A helical minibinder against MioC

How does a small helical protein hold on to a surface made largely of loops and crowded with carboxylates? That is the problem posed by this site on MioC, from Micrococcales, where a few aromatic side chains sit among groups that are costly to pull out of water.

The target sequence: MKIIIVFGTETGESEFVAGDISDALGDRHEVVVENMKNVDIGSLDFNALYIVVCSTYGEGGMPSSAMPFYKALSKRRPNLSSLSYAMFGRGDSTYTETYSQGSEHIDRILSELGAVRYGEYGREDASDWDAPEDLAIEWAEELIEIVETGNEGVA

The starting binder, 78 residues long: SRRLRRKIFKVRYMPMELIRLGMGNHPEVKRLISQFEDVVEEAAKVPADDTKRNQELIDQLRGIFDQLKALLIAKLAQ

Backbone model:
């Protein structure tokens, strides 16, 4: 299938994570990686699965590279009922009230505009040194299995 | 190595948050940032297959991370 990974980052970690997912899926799928700041919401590919990799910045804010994407969606409010997406967010558990809220802003606007989220909402805790190194890759492989099994009509 | 690079990114988040919270001039934050920058500079010179040296740098990064995290937790408790 065609997969478009869009990342929103402040420190570069979400871009690195997007690259990890791309490398893991690229042998079996057509994978494109794009910075959210460069995404034209008028040209979204409704035949692709979008994987959103987005960090939380500060007390629940979204990273600067994600802001143009969010603002364009909020202002133009396109009908996204044909868009398929998945979410992988980075949070920081030291901010217990706003954990992962940056990526949750993206999830909320996409869902509000009709997009369908697949798989589990992936999350990595930036403040946890012992977090599994392959968390995002395992999450992505499980996501693809869910999407491909559903497309085969087995369940 | 890729593992070492991943840990570098994980540490880098902490000083950015501490600076955002107004601790950019805090002596311990400045010291830890300097230590972090030294590790990053050395990491760029270490071959990916030097597993012992990569692990030593990862262990140094963990020490820096733990100290930065303690400062962040203390700041947020104020």
């Amino acid at each position: 299938m065609k997969i478009i990974i869009v990342f929103g980052t402040e420190t570069g970690e979400s871009e690195f994570v997007a690259g990890d997912i791309s490398d893991a899926l690229g042998d079996r799928h057509e994978v494109v990686v794009e910075n959210m700041k460069n995404v034209d919401i008028g040209s979204l590919d409704f035949n692709a699965l979008y994987i959103v990799v987005c960090s939380t910045y500060g007390e629940g804010g979204m990273p600067s590279s994600a802001m143009p994407f969010y603002k364009a969606l909020s202002k133009r409010r396109p009908n996204l009922s044909s868009l398929s997406y998945a979410m992988f967010g980075r949070g920081d558990s030291t901010y217990t009230e706003t954990y992962s809220q940056g990526s949750e802003h993206i999830d909320r606007i996409l869902s509000e505009l009709g997009a369908v989220r697949y798989g589990e909402y992936g999350r990595e805790d930036a403040s946890d040194w012992d977090a599994p190194e392959d968390l995002a890759i395992e999450w992505a492989e499980e996501l693809i299995e869910i999407v491909e099994t559903g497309n085969e009509g087995v369940a | 190595s890729r593992r070492l690079r991943r840990k570098i990114f994980k540490v880098r988040y902490m000083p950015m948050e501490l600076i955002r919270l107004g601790m950019g001039n805090h002596p311990e934050v400045k010291r830890l940032i300097s230590q972090f920058e030294d590790v990053v500079e050395e990491a760029a010179k270490v071959p990916a297959d030097d597993t012992k040296r990569n692990q030593e740098l990862i262990d140094q990064l963990r020490g820096i991370f733990d100290q930065l995290k303690a400062l962040l937790i203390a700041k947020l408790a104020q």

Every structure and outcome here is computed, not measured. The binder meets the target with helices 1 and 3. Each round mutates the binder and compares the result with the template, the best design so far.

1. What do tyrosine in place of Arg3 and asparagine in place of Lys7 do to binding? Prediction: it suffers. Both helix 1 positions keep their packing, but Tyr3 gives up the salt bridge to target Glu133, and Asn7 the hydrogen bond to the backbone of target Trp129. Removing positive charge beside an acidic surface probably costs something. The template stays.

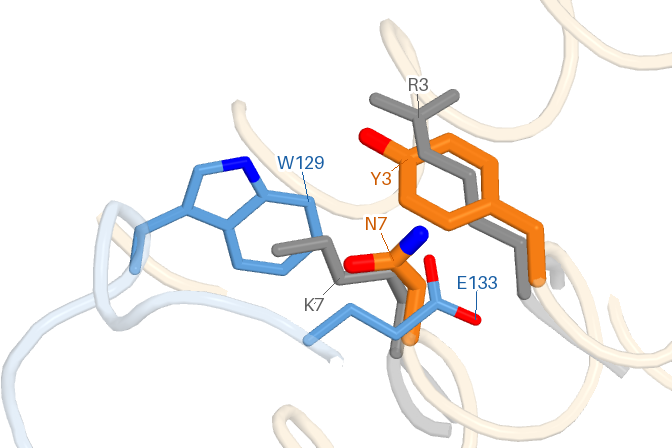
Asn7 and Tyr3 by target Trp129 and Glu133, with old side chains gray, new ones orange and target residues blue. Here and below, any dashes link polar atoms that lie close in one sampled model; some don't hold up in repeat predictions, and the text doesn't count them.

2. Is binding better or worse with aspartate in place of Phe9, phenylalanine in place of Arg20 and methionine in place of Phe65? Prediction: worse. Phe9 lies across target Gly12, Glu13 and Phe16, whereas Asp9 reaches only Phe16 and brings acid to an acidic patch. The other two mutations keep their partners, so suspicion falls on position 9.

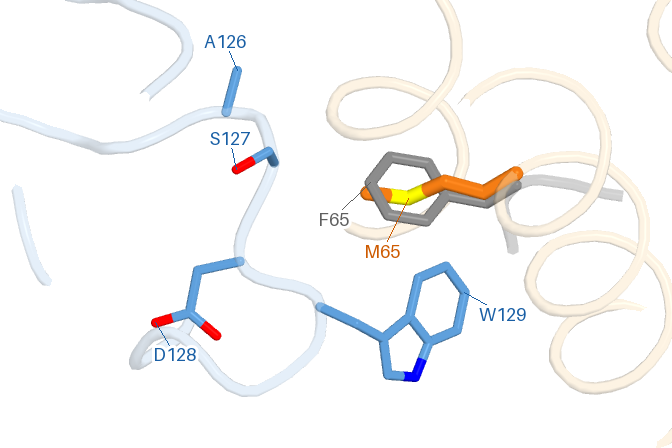
Methionine in place of Phe65, by target Ala126, Ser127, Asp128 and Trp129.

3. Gain, loss or neutral: histidine in place of Arg6, alanine in place of Lys52 and phenylalanine in place of Asp66? Prediction: gain. His6 trades packing on target Phe16 and salt bridges to Asp20 and Glu124 for a hydrogen bond to Glu124 and packing on Glu133. On helix 3, Phe66 replaces an idle acid with a ring against target Trp129, while position 52 has no lasting contact either way. The credit cannot be divided, and all three mutations enter the template.

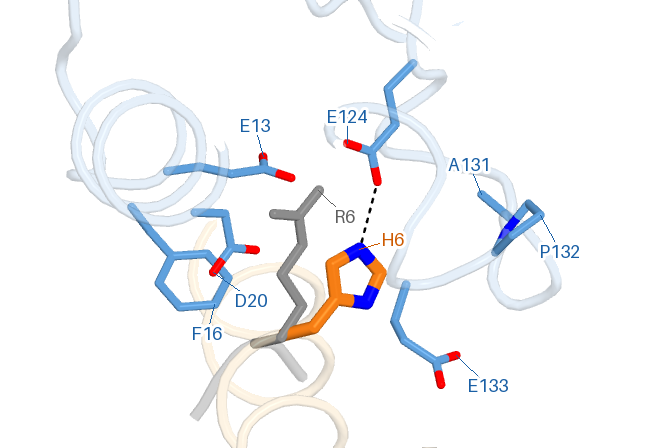
Histidine in place of Arg6, near target Phe16, Asp20, Glu124 and Glu133.

4. Do serine in place of His6, methionine in place of Lys7 and serine in place of Phe9 strengthen or weaken the grip? Prediction: they weaken it. The hydrogen bonds to target Glu124 and the Trp129 backbone disappear, and both serines touch only target Phe16. They seem too small to cover what the rings did.

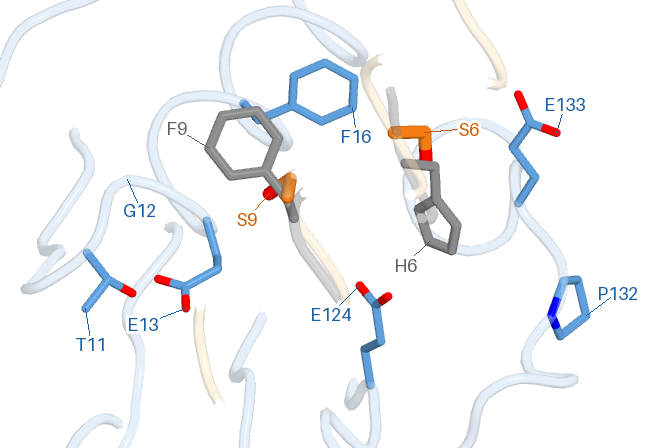
Serines in place of Phe9 and His6, near target Gly12, Glu13, Phe16 and Glu124.

5. Are isoleucine in place of Arg5, methionine in place of His6 and asparagine in place of Lys10 favorable? Prediction: no, unfavorable. Lys10 pairs with target Glu124 and hydrogen-bonds to the backbone of Asp125 and Asp128, a good setting for an ammonium group. The shorter Asn10 bonds to target Arg90 instead. Ile5 and Met6 rest on target Phe16, but Met6 also abandons Glu124.

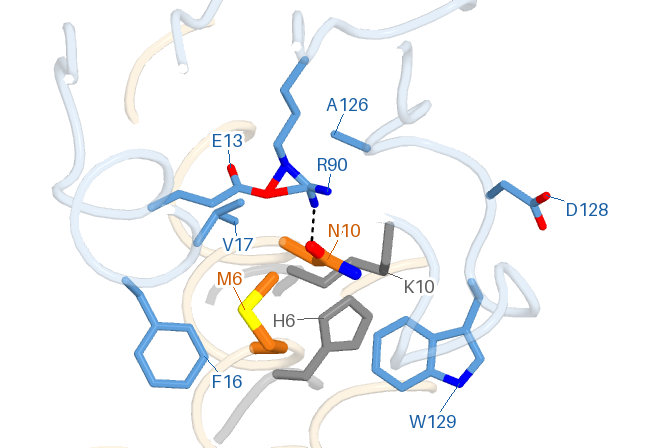
Asparagine in place of Lys10 and methionine in place of His6, near target Phe16, Arg90, Asp128 and Trp129.

6. How should affinity change with glycine in place of Arg62 and tyrosine in place of Phe65? Prediction: a decrease. Tyr65 adds hydrogen bonds to the backbone of target Ala126 and Ser127, but Gly62 hardly reaches Trp129. The lost packing, or glycine's tendency to loosen a helix, may outweigh the new bonds.

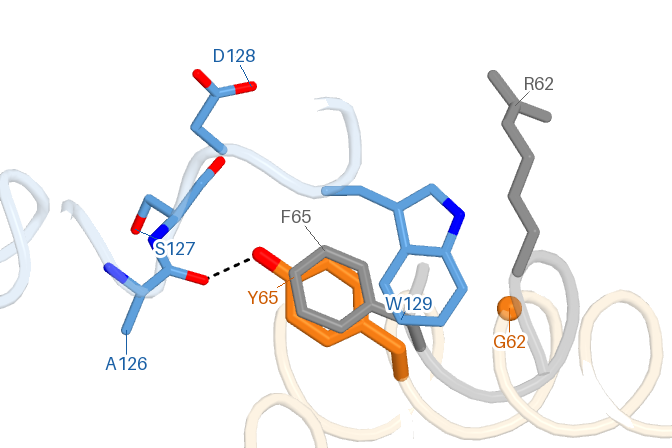
Tyrosine in place of Phe65 and glycine in place of Arg62, by target Ala126, Ser127 and Trp129.

7. What is the effect of asparagine in place of Met14 and valine in place of Pro15? Prediction: binding improves. Met14 packs against target Ser127, while neither new residue holds a contact, so the effect looks indirect. Removing a proline restores a backbone hydrogen bond donor and may let helix 1 settle. Elsewhere, binder Arg5 gains a salt bridge to target Asp20, and His6 adds packing on target Glu124 and Ala131. Both mutations join the template.

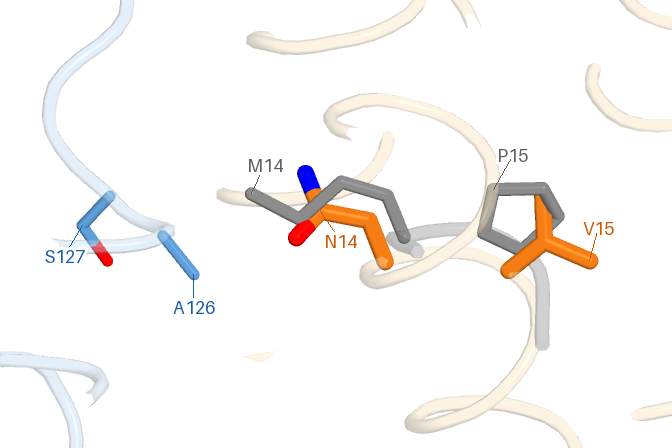
Asparagine in place of Met14 and valine in place of Pro15, with target Ala126 and Ser127.

8. Is binding worse or better with asparagine in place of Arg3, glutamine in place of Met16 and tyrosine in place of Lys69? Prediction: worse. From helix 3, Lys69 forms a salt bridge with target Asp92 and hydrogen bonds with Thr94 and Ser127. Tyr69 only grazes the last two. Asn3 and Gln16 keep their packing, making the lysine's network the most visible casualty.

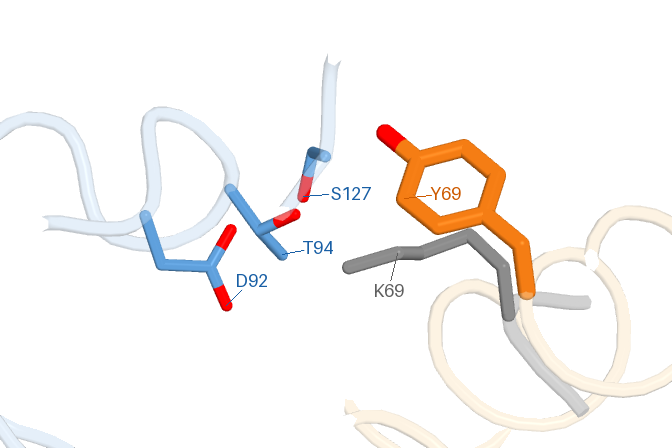
Tyrosine in place of Lys69, by target Asp92, Thr94 and Ser127.

9. Do alanine in place of Arg3 and asparagine in place of Arg62 count as gain, loss or neutral? Prediction: a large loss. The new residues still touch target Glu133 and Trp129, respectively, so the contacts do not explain it. Weaker overall attraction to the acidic target is one possibility.

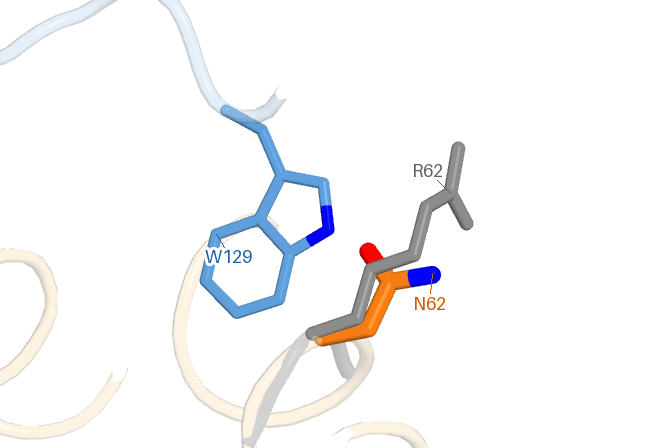
Asparagine in place of Arg62, beside target Trp129.

10. Does the grip tighten or loosen with glutamine in place of Lys10, isoleucine in place of Glu17 and phenylalanine in place of Arg62? Prediction: it loosens greatly. Gln10 still bonds to the target's backbone but cannot keep the salt bridge to Glu124. Ile17 swaps hydrogen bonds to target Tyr95 and the Gly58 backbone for packing on Tyr57 and Tyr95, and Phe62 stays on target Trp129. Nonpolar contact apparently fails to repay the polar losses.

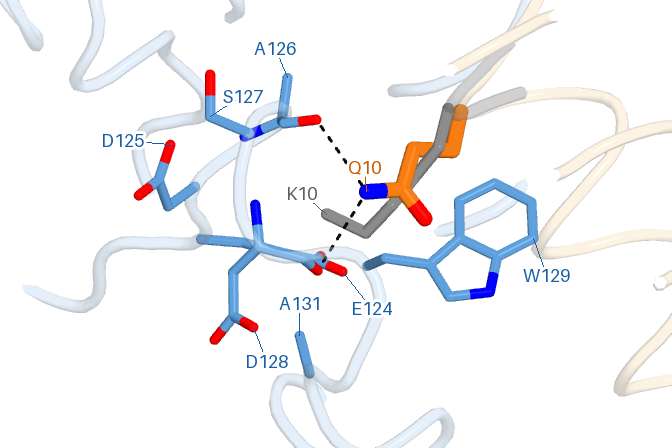
Glutamine in place of Lys10, by target Glu124, Ala126, Asp128 and Trp129.

11. Would tyrosine in place of Arg3 and glutamate in place of Arg20 help binding? Prediction: no, they hurt it. Tyr3 keeps the packing on target Glu133. Arg20 rests on target Gly58 and hydrogen-bonds to Tyr95, whereas Glu20 finds no stable partner, perhaps repelled by target Glu59 nearby.

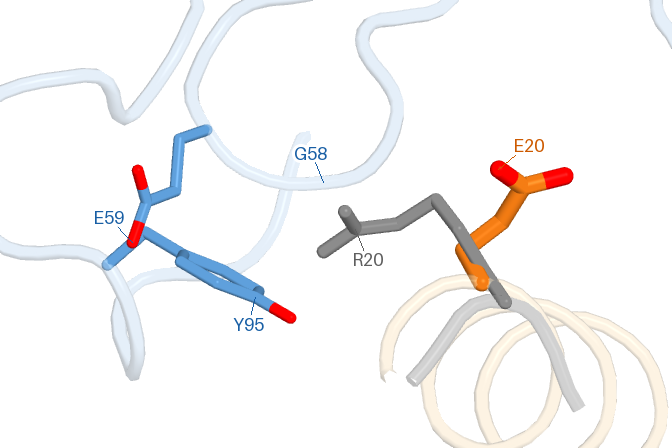
Glutamate in place of Arg20, near target Gly58, Glu59 and Tyr95.

12. What happens to affinity with serine in place of Glu17 and lysine in place of Arg20? Prediction: it falls. Lys20 finds a salt bridge to target Glu10 and packs on Tyr57, but both positions lose their hydrogen bonds to target Tyr95, and Ser17 falls short of Gly58. Although the binder is now more positive, these particular bonds seem to matter more.

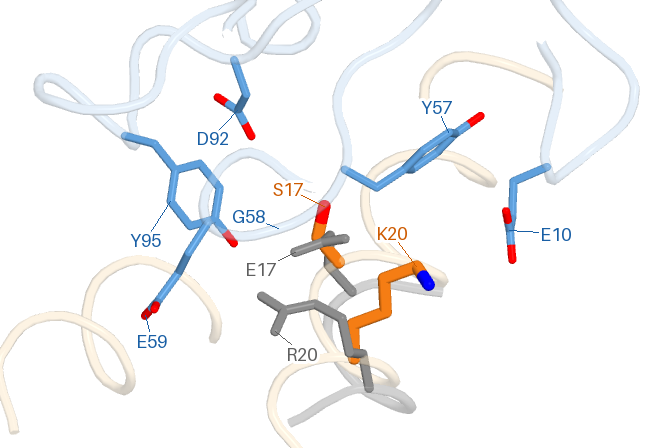
Lysine in place of Arg20 and serine in place of Glu17, near target Glu10, Tyr57, Gly58 and Tyr95.

13. How does binding respond to tyrosine in place of His6, glutamate in place of Arg12 and asparagine in place of Glu17? Prediction: it suffers badly. The larger Tyr6 leaves target Glu124 for Phe16, Val17 and Asp20. Asn17 keeps the bond to target Gly58 but loses the one to Tyr95. Glu12 still touches target Thr11, though with its charge reversed. Any of these could contribute.

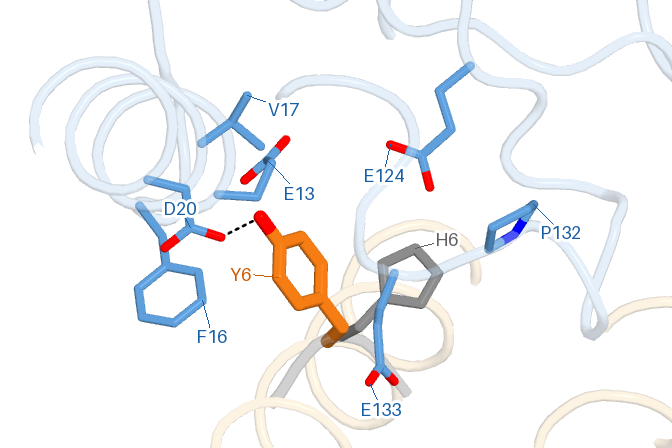
Tyrosine in place of His6, near target Phe16, Val17, Asp20 and Glu124.

14. Better or worse with asparagine in place of Arg2, lysine in place of Phe9 and glutamine in place of Arg20? Prediction: much worse. Lys9 forms a salt bridge with target Asp20 just as position 2 loses one, and it vacates the patch from target Thr11 to Phe16. Gln20 only brushes the target. Helix 1 thus appears to lose support at both ends of its binding face.

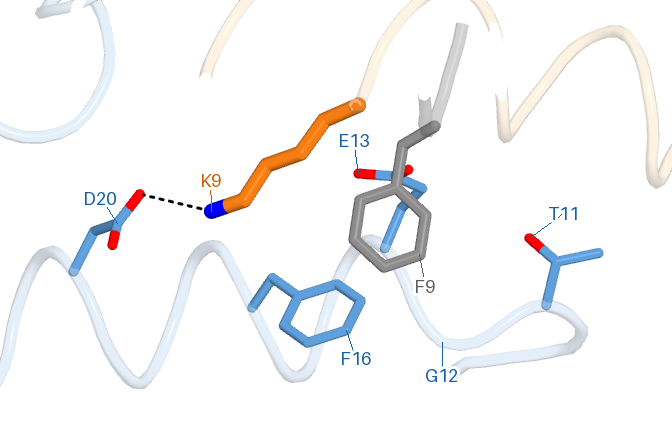
Lysine in place of Phe9, near target Thr11, Gly12, Glu13, Phe16 and Asp20.

15. Is it a gain, a loss or neither to put leucine in place of Arg3, tyrosine in place of Glu17 and lysine in place of Leu76? Prediction: a heavy loss. Leu3 and Lys76 remain against target Glu133 and Tyr95, respectively. Tyr17 packs on target Gly58 and Tyr95 without hydrogen-bonding to either, again suggesting that bulk is a poor substitute for this carboxylate.

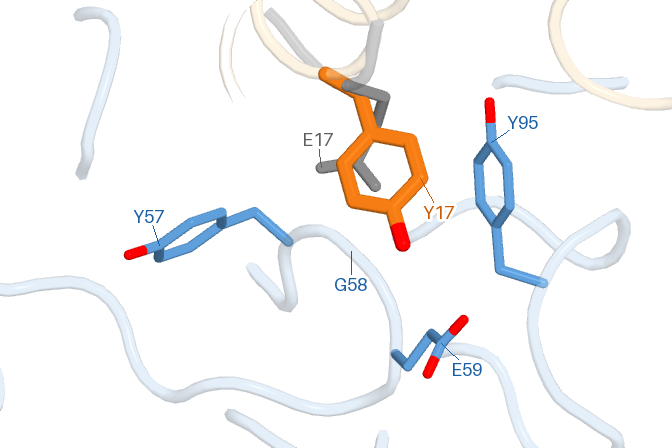
Tyrosine in place of Glu17, by target Tyr57, Gly58, Glu59 and Tyr95.

16. Is the hold stronger or weaker with glutamate in place of Lys7, methionine in place of Phe65 and aspartate in place of Lys69? Prediction: far weaker. No reliable binding pose emerges, so the new contacts are unknown. In the template, Lys7 and Phe65 lie against target Trp129 and Lys69 pairs with target Asp92. Turning both lysines into acids plausibly brings repulsion.

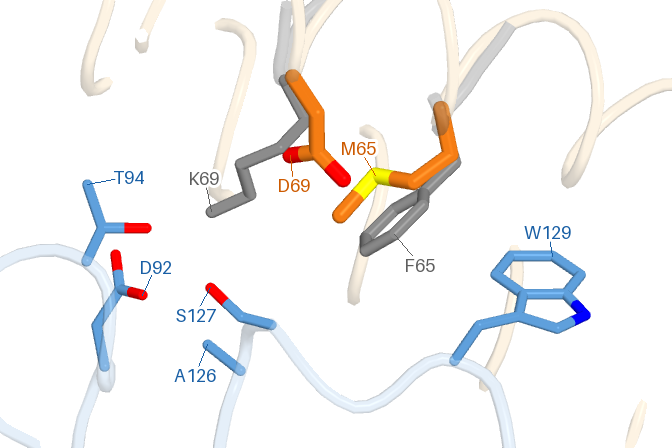
Aspartate in place of Lys69 and methionine in place of Phe65, laid onto the template's pose by target Asp92, Thr94, Ser127 and Trp129.

17. Are lysine in place of Phe9 and isoleucine in place of Arg62 favorable changes? Prediction: no, strongly unfavorable. Ile62 keeps contact with target Trp129, but Lys9 holds on to nothing, and binder Arg5 slips off target Phe16. A flexible cation seems unable to replace a flat ring here, even on an acidic target.

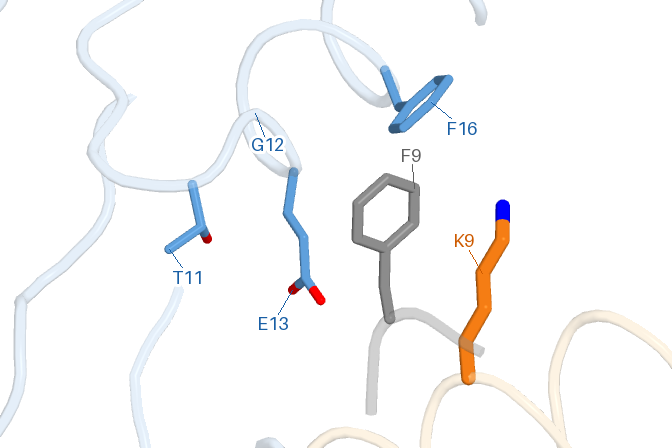
Lysine in place of Phe9, by target Thr11, Gly12, Glu13 and Phe16.

18. What affinity change is expected with phenylalanine in place of His6, valine in place of Ile58 and leucine in place of Phe66? Prediction: a decrease. Phe6 packs on target Glu124 and Glu133 but has no donor for histidine's hydrogen bond. Leu66 loses touch with target Trp129, which position 58 only skims either way. This undoes both contacts highlighted for Glu124 and Trp129 in round 3, so their shares remain unresolved.

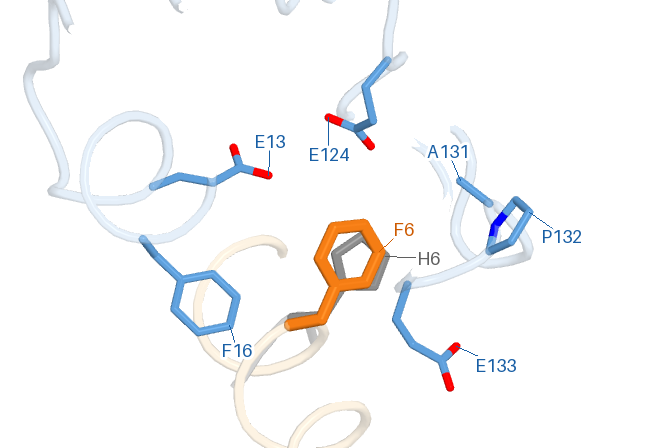
Phenylalanine in place of His6, near target Glu124, Ala131 and Glu133.

The best design overall is the template from round 7, carrying His6, Asn14, Val15, Ala52 and Phe66. It is predicted to bind far better than the start, with a confidently modelled interface.

Its sequence: SRRLRHKIFKVRYNVMELIRLGMGNHPEVKRLISQFEDVVEEAAKVPADDTARNQELIDQLRGIFFQLKALLIAKLAQ

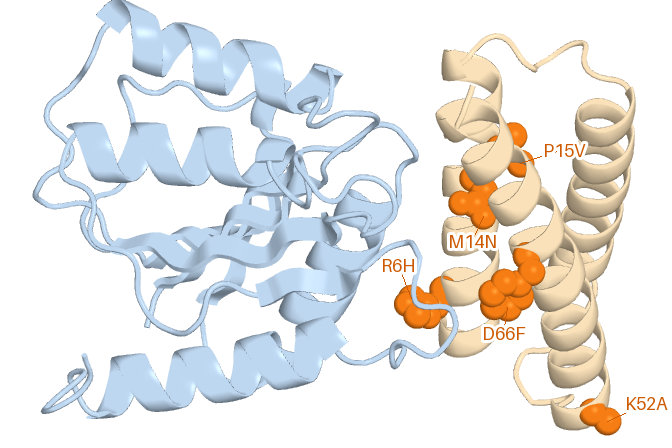
The final complex, with the target pale blue, the binder pale orange and side chains that differ from the start as orange spheres.

What does this target want? Since mutations always come in groups, each preference is an inference. On binder helix 1, the predictions favor phenylalanine at 9 to cover target Thr11 to Phe16, histidine at 6 to hydrogen-bond to target Glu124, and lysines at 7 and 10 to reach the backbone of the target's Asp125 to Trp129 loop. Glu17 and Arg20 secure the far end at target Gly58 and Tyr95. The combination of Asn14 and Val15 is preferred to methionine and proline.

On helix 3, they favor Arg62, Phe65 and Phe66 around target Trp129, with Lys69 facing target Asp92. They argue against stripping or reversing positive charges, including Arg3, whose contacts look modest. They also argue against small or charged residues at 9, and against trading hydrogen bonds for bulk at 6, 17 or 69. Positive charge alone is not enough: the models favor side chains whose length and shape fit a specific partner.